# A Nanobody Against Type-4 Uracil-DNA Glycosylase

A tryptophan, with its broad indole ring, stood out among the residues of a largely helical site on the type-4 uracil-DNA glycosylase of Thermus thermophilus. Nanobody variants were compared against this enzyme, each built on the running best. All structures and effects on binding were computed, not measured.

Target sequence: MTLELLQAQAQNCTACRLMEGRTRVVFGEGNPDAKLMIVGEGPGEEEDKTGRPFVGKAGQLLNRILEAAGIPREEVYITNIVKCRPPQNRAPLPDEAKICTDKWLLKQIELIAPQIIVPLGAVAAEFFLGEKVSITKVRGKWYEWHGIKVFPMFHPAYLLRNPSRAPGSPKHLTWLDIQEVKRALDALPPKERRPVKAVSQEPLF

Starting nanobody: QLQLVESGGGLVQAGGSMRLSCAASRNVVSFIVGWHRQAPGKQRELVAKIFLTSTDYADSVKGRFTISRDNTKNTVYLQMNSLKVEDTAVYYCAATNEVFGLGYWGQGTQVTVSS

Structure prediction before any mutation:
């Protein structure tokens, strides 16, 4: 199983009710061998139209955040808890998130094998931390999930609503947080190259 | 963190051309990058700036100066044509990250236009 094959399978997913309102499945994009995986909540309007994650206003802000810290977007892998746009951009329901993470996200993490995961916002952070959280209380701290380092951050949409740069503001805290992610990323050893050859299968007979 | 290093300055005759380079220590695609200049006894002034695909110029240099960037080299250029003695100044590269309000300056490079 390769990430490309998994993405092809996801394009026609009908596993949960979010398929009814979507235009396109937004599987994820980036380096299939990324050290850093960024996980948001779900697709918005522009993501749904293009099939690409984080391309609307919040996504454009994410690009600028990554660039400010010297993290090239093309070197990371970016995805969401749910791959289909919820109606009117509502938060995904717990059963929608469970179905979609079980079917796609866990396999993406296994195939990519990131060393760091950055959940953006409370919905993504709750998945990795395993409990309801206040993103303001859990952001900027290191956690572990199945041997992978996890560092929750504010969702860029929250920064769009909170534009102040004053000390202690969401933007100021995000600057501290993304610098810490960059520091940790630079301290990682090079990833071992992974074969992308076809999966070995035994004959039926 | 971000360091900017200007180069390409020197002595040039009036009517001549010169290209300044601003090498950034890392990617600045989403920064506003600009050239400022300060002539002796004068205040520093913005000459040109570039943000994404948008460029802007001081009236005194429009049509003569062109700002451009090469993102693969993390470098911003100022092509200066039809130089005048009045263009004599120290030229500074500056970069600003709008999201966080971070500003960075280079050390400057001297441009001297002789008559």

Numbering is sequential along each chain, not by an antibody scheme.

## Design 1: S30A, E98S and V99L

With S30A in CDR1 and E98S and V99L in CDR3, the binder was predicted to bind less tightly than the start. Neither molecule could be placed reliably on the target, so no contacts explained the difference. The start remained the running best.

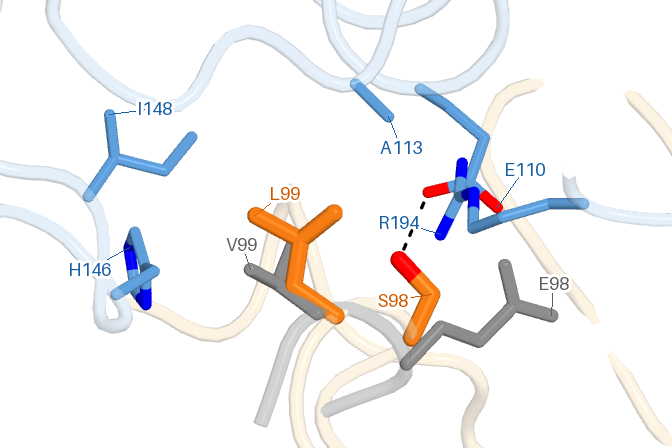
V99L and E98S, with the old binder laid onto the new pose, showing old side chains in gray, new ones in orange and target E110, A113, H146, I148 and R194 in blue. The close-ups each come from a single predicted structure, whose polar contacts are dashed; a bond that most other predictions lack is treated as absent in the text.

## Design 2: T96Y

In modelled binding, T96Y in CDR3 made the binder superior to the running best. A credible pose emerged, although Y96 only grazed target R165. The aromatic ring may have helped by supporting the CDR3 loop. The replacement was carried forward.

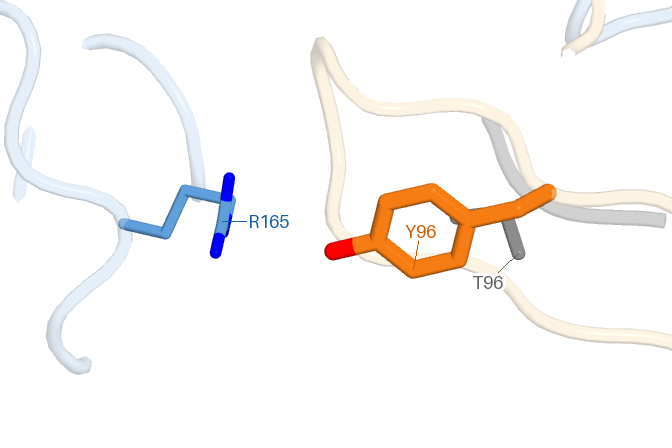
T96Y beside target R165.

## Design 3: L102I

The CDR3 replacement L102I left predicted affinity about the same. Both isomers packed against target W175, suggesting that the indole tolerated either branching pattern. Binder Y96 gained a hydrogen bond to target R165 without evident benefit, and L102 stayed.

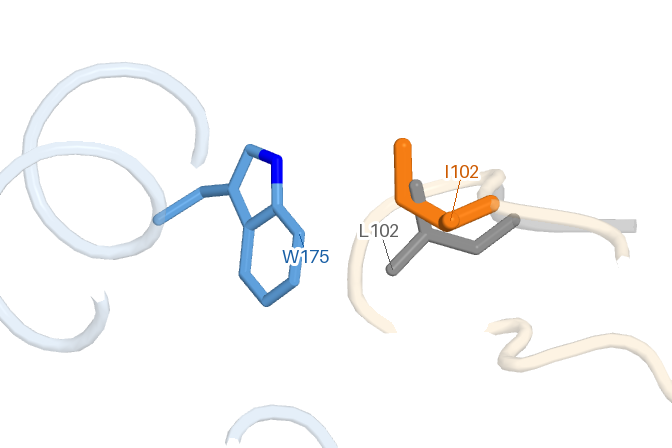
L102I beside target W175.

## Design 4: R26G

Against the running best, R26G in CDR1 was predicted to give a far poorer binder. Arginine had hydrogen-bonded to the backbone of target E67 and A68 and rested against target G70. With glycine, no reliable pose remained, perhaps through both lost contacts and added loop flexibility. R26 was retained.

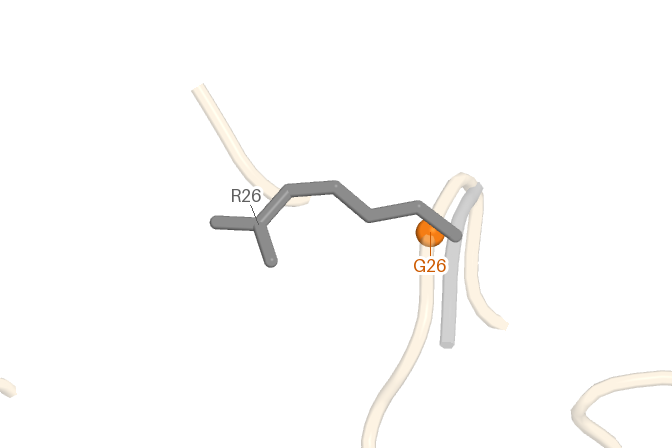
R26G, with the old binder laid onto the new pose and no target residue near enough to draw.

## Design 5: R26N

With R26N swapped in, the binder ended up weaker in the prediction. Asparagine kept the contact with target G70 but lost the backbone hydrogen bonds, probably for lack of reach. Binder N27 and E98 gained packing against target E67 and R64, respectively, while binder F31 left E67. Arginine again stayed.

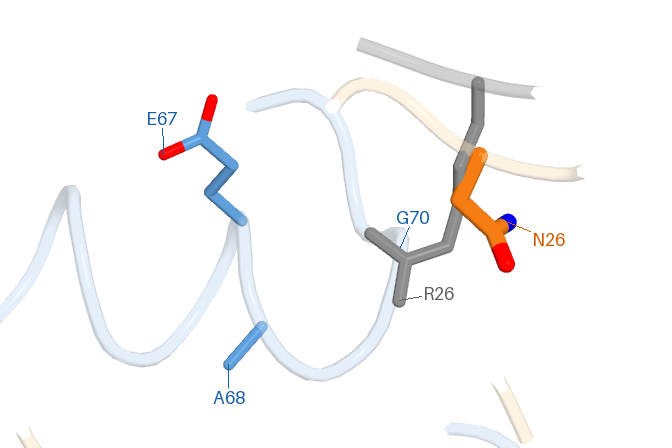
R26N near target E67, A68 and G70.

## Design 6: V99L

With V99L, the modelled binder appeared to bind slightly less tightly. Valine had packed against target L61 and R64, and the longer leucine also reached target I65 and K171. The wider contact did not explain the small decline, and the design was set aside.

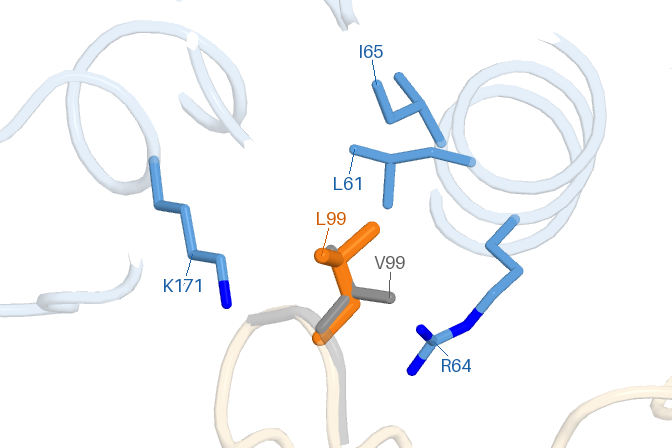
V99L among target L61, R64, I65 and K171.

## Design 7: G101Y

In predicted binding, G101Y in CDR3 made the binder far inferior to the running best. Glycine had only brushed target R165, yet with tyrosine the pose became unreliable. The ring may have lacked room, or the loop may have needed backbone angles that favor glycine. G101 was kept.

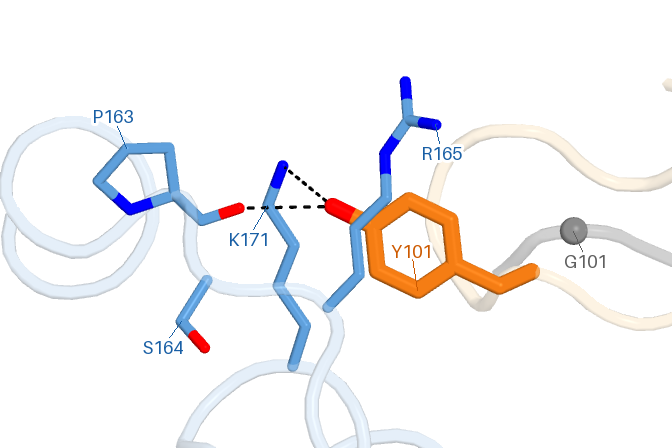
G101Y near target P163, S164, R165 and K171.

## Design 8: S30A, V99L and L102V

Together, S30A, V99L and L102V greatly boosted predicted affinity. Binder S30 had touched target R64 and hydrogen-bonded to target E67, whereas A30 packed against target E67 and A68. Binder L99 added target I65 to its position's contacts, and binder V102 stayed against target W175.

Binder Y104 gained packing and a hydrogen bond with that tryptophan, perhaps because the smaller valine made room. Meanwhile, binder R26 and V29 lost hydrogen bonds to target E67, and R26 left target G70. No single replacement could be credited, and V99L alone had been slightly unfavorable. All three were carried forward.

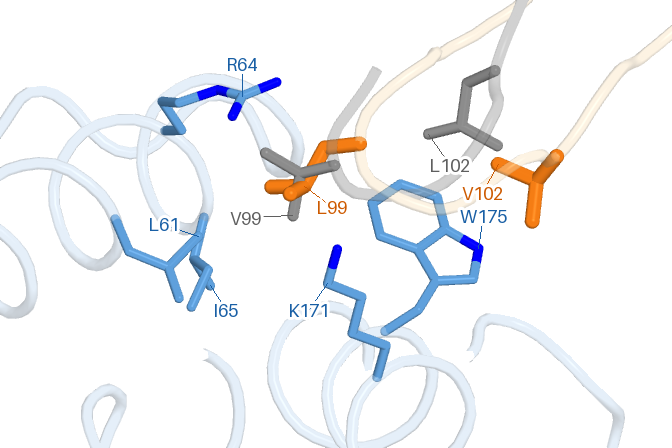
V99L and L102V with target L61, R64, I65, K171 and W175.

## Design 9: A30F

Against the new running best, A30F was predicted to yield a poorer binder. Alanine had touched target E67 and A68, but phenylalanine touched only E67, suggesting that the ring fitted less closely against the helix. Binder R26 gained a hydrogen bond to target Q179, evidently without compensating, and A30 stayed.

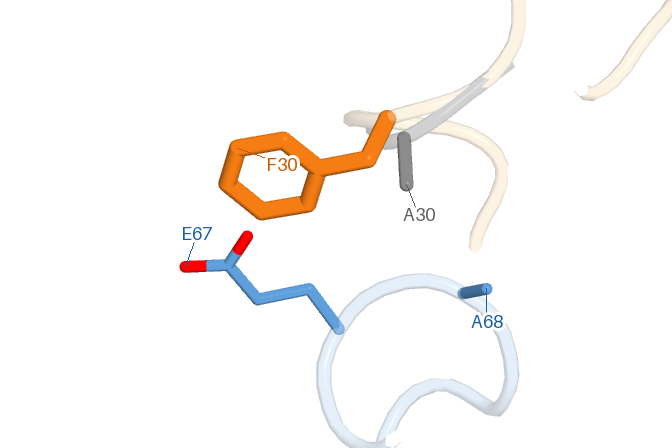
A30F beside target E67 and A68.

## Design 10: R26Y, N97I and Y104N

Once R26Y, N97I and Y104N were swapped in, computed binding ended up far weaker. Binder position 26 exchanged contacts with target A68 and A69 for target W175 and Q179. In CDR3, I97 packed against target A68, which asparagine had only skimmed, while N104 lost the tyrosine's hold on target W175.

Binder E98 gained a salt bridge to target R165, but binder A30 and F100 lost target E67 and K171, respectively. Removing R26 and Y104 was a plausible cause, though neither was isolated here. None of the replacements was kept.

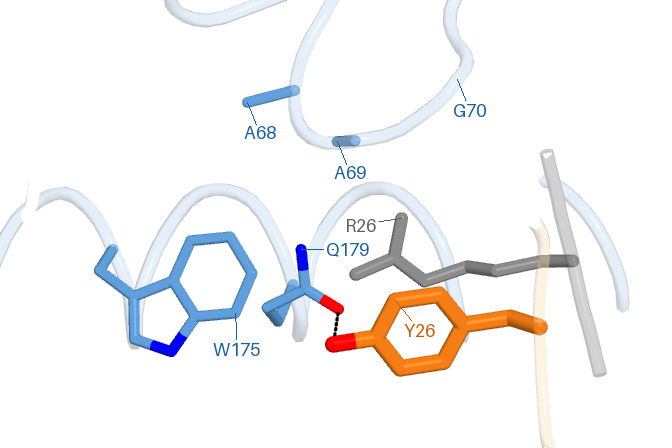
R26Y with target A68, A69, G70, W175 and Q179.

## Design 11: V33M, L52K and E98S

With V33M in CDR1, L52K in CDR2 and E98S, the binder was expected to bind about as tightly as the running best. Binder positions 33 and 52 made no consistent target contact before or after. Binder S98 preserved the hydrogen bond to target R165, which came from its backbone. CDR1 gained contacts with target E67, G70 and Q179, possibly offsetting the separation of binder Y104 from target W175. The running best stood.

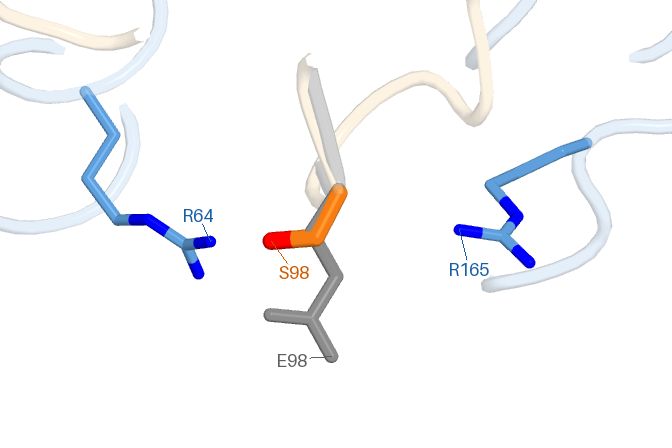
E98S near target R64 and R165.

## Design 12: L52K

In computed binding, L52K alone made the binder superior to the running best. Leucine had made no lasting contact, whereas the long, positive lysine formed a salt bridge with target E67. That bridge had been absent in design 11, suggesting that V33M, E98S or both had interfered. K52 was carried forward.

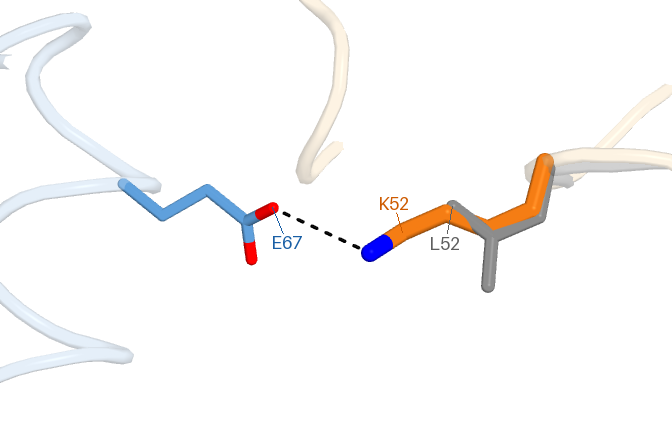
L52K beside target E67.

## Design 13: A30G, V33I and E98S

The combination of A30G, V33I and E98S compromised predicted affinity. Lacking alanine's methyl group, binder G30 scarcely reached target E67 and A68, while binder position 33 remained out of steady contact. In the running best, binder E98 formed salt bridges with target R64 and R165; neutral serine offered only hydrogen bonds.

Binder F31 shifted from target W175 to A68, and binder Y104 lost its hydrogen bond to W175. Any of these losses might have outweighed new packing elsewhere, and the design was dropped.

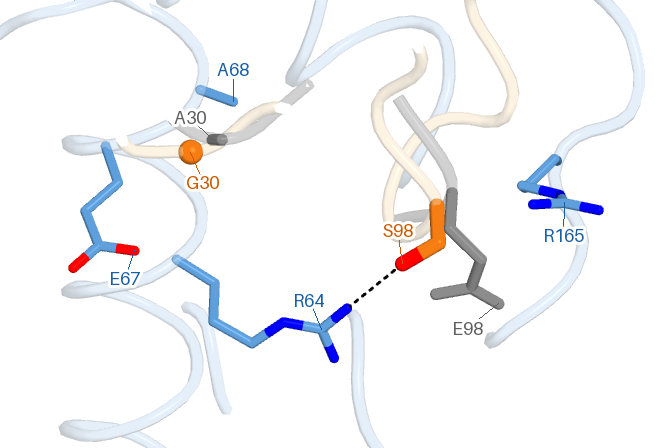
E98S and A30G with target R64, E67, A68 and R165.

## Design 14: A30V, F100W and G101S

Against the running best, A30V, F100W and G101S were predicted to leave a far poorer binder, with no dependable pose. F100 in CDR3 had nestled among target I65, A68, K171, T174 and W175, where tryptophan may have been too large. However, binder positions 30 and 101 also grew, and both had fared poorly with added bulk before, so the cause remained unresolved. Nothing was retained.

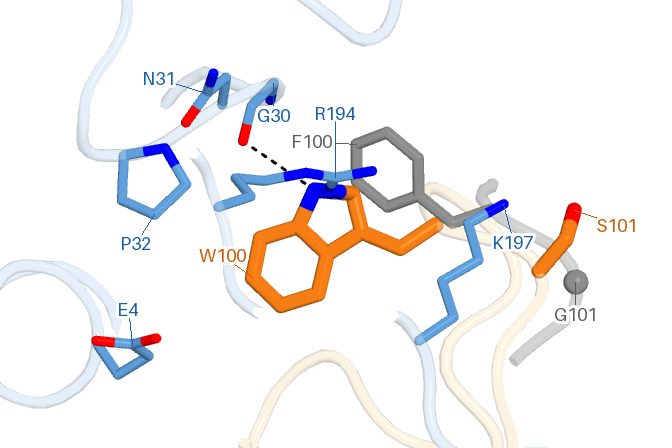
F100W and G101S, with the old binder laid onto the new pose, near target E4, G30, N31, P32, R194 and K197.

## Design 15: V28T, V33I and E98S

With V28T, V33I and E98S swapped in, predicted binding ended up weaker. Neither CDR1 position contacted the target consistently before or after. Binder S98 kept its backbone hydrogen bond to target R165 but lost glutamate's salt bridges, a plausible though unisolated cause. Binder R26 and Y104 also lost hydrogen bonds to target A68 and W175, respectively, while binder Q1 and V29 gained contacts. The running best was unchanged.

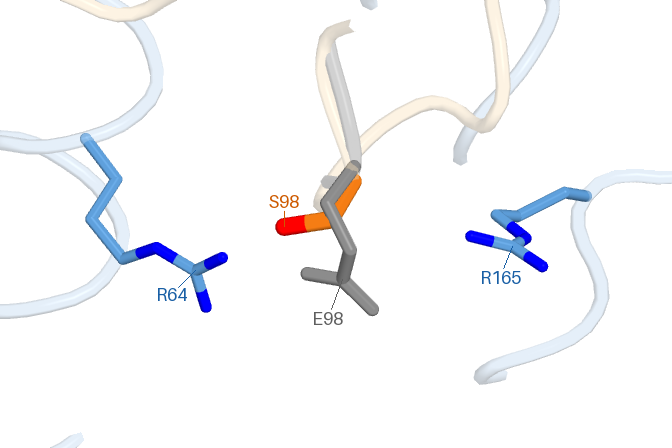
E98S beside target R64 and R165.

## The Overall Best

Design 12, carrying S30A, L52K, T96Y, V99L and L102V, ranked highest. Its interface was modelled with confidence, and it was predicted to bind far better than the start.

Final sequence: QLQLVESGGGLVQAGGSMRLSCAASRNVVAFIVGWHRQAPGKQRELVAKIFKTSTDYADSVKGRFTISRDNTKNTVYLQMNSLKVEDTAVYYCAAYNELFGVGYWGQGTQVTVSS

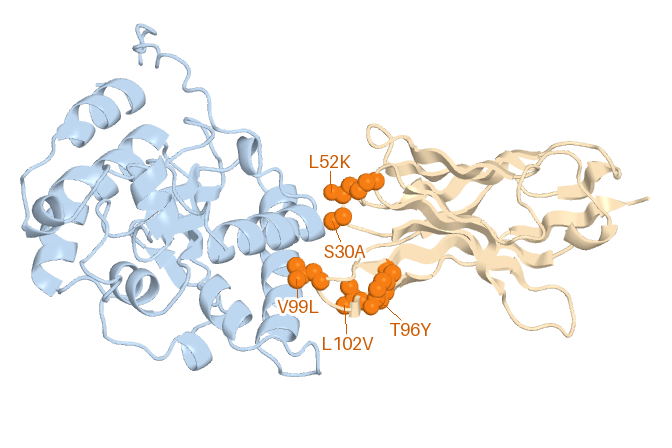
The final complex, with the target in pale blue, the binder in pale orange and side chains differing from the start as orange spheres.

## What the Predictions Favored

The predictions favored a hydrophobic CDR3 laid across the target's helices, with F100 at the center and aliphatic L99 against target L61, R64 and I65. Binder F31, F100, V102 and Y104 gathered around target W175, the tyrosine adding a hydrogen bond. Binder Y96 helped despite little direct contact, while the gain from A30, L99 and V102 was seen only as a set.

Around this core, the preferred side chains were charged: binder K52 opposite target E67, binder E98 opposite target R64 and R165, and binder R26 reaching the backbone of target A68.

The predictions disfavored shortening binder R26 or placing aromatic bulk at binder positions 30 and 101, where alanine and glycine fared best. Enlarging binder F100, replacing Y104 and removing the charge of E98 also appeared best avoided, although that evidence came only from combined replacements.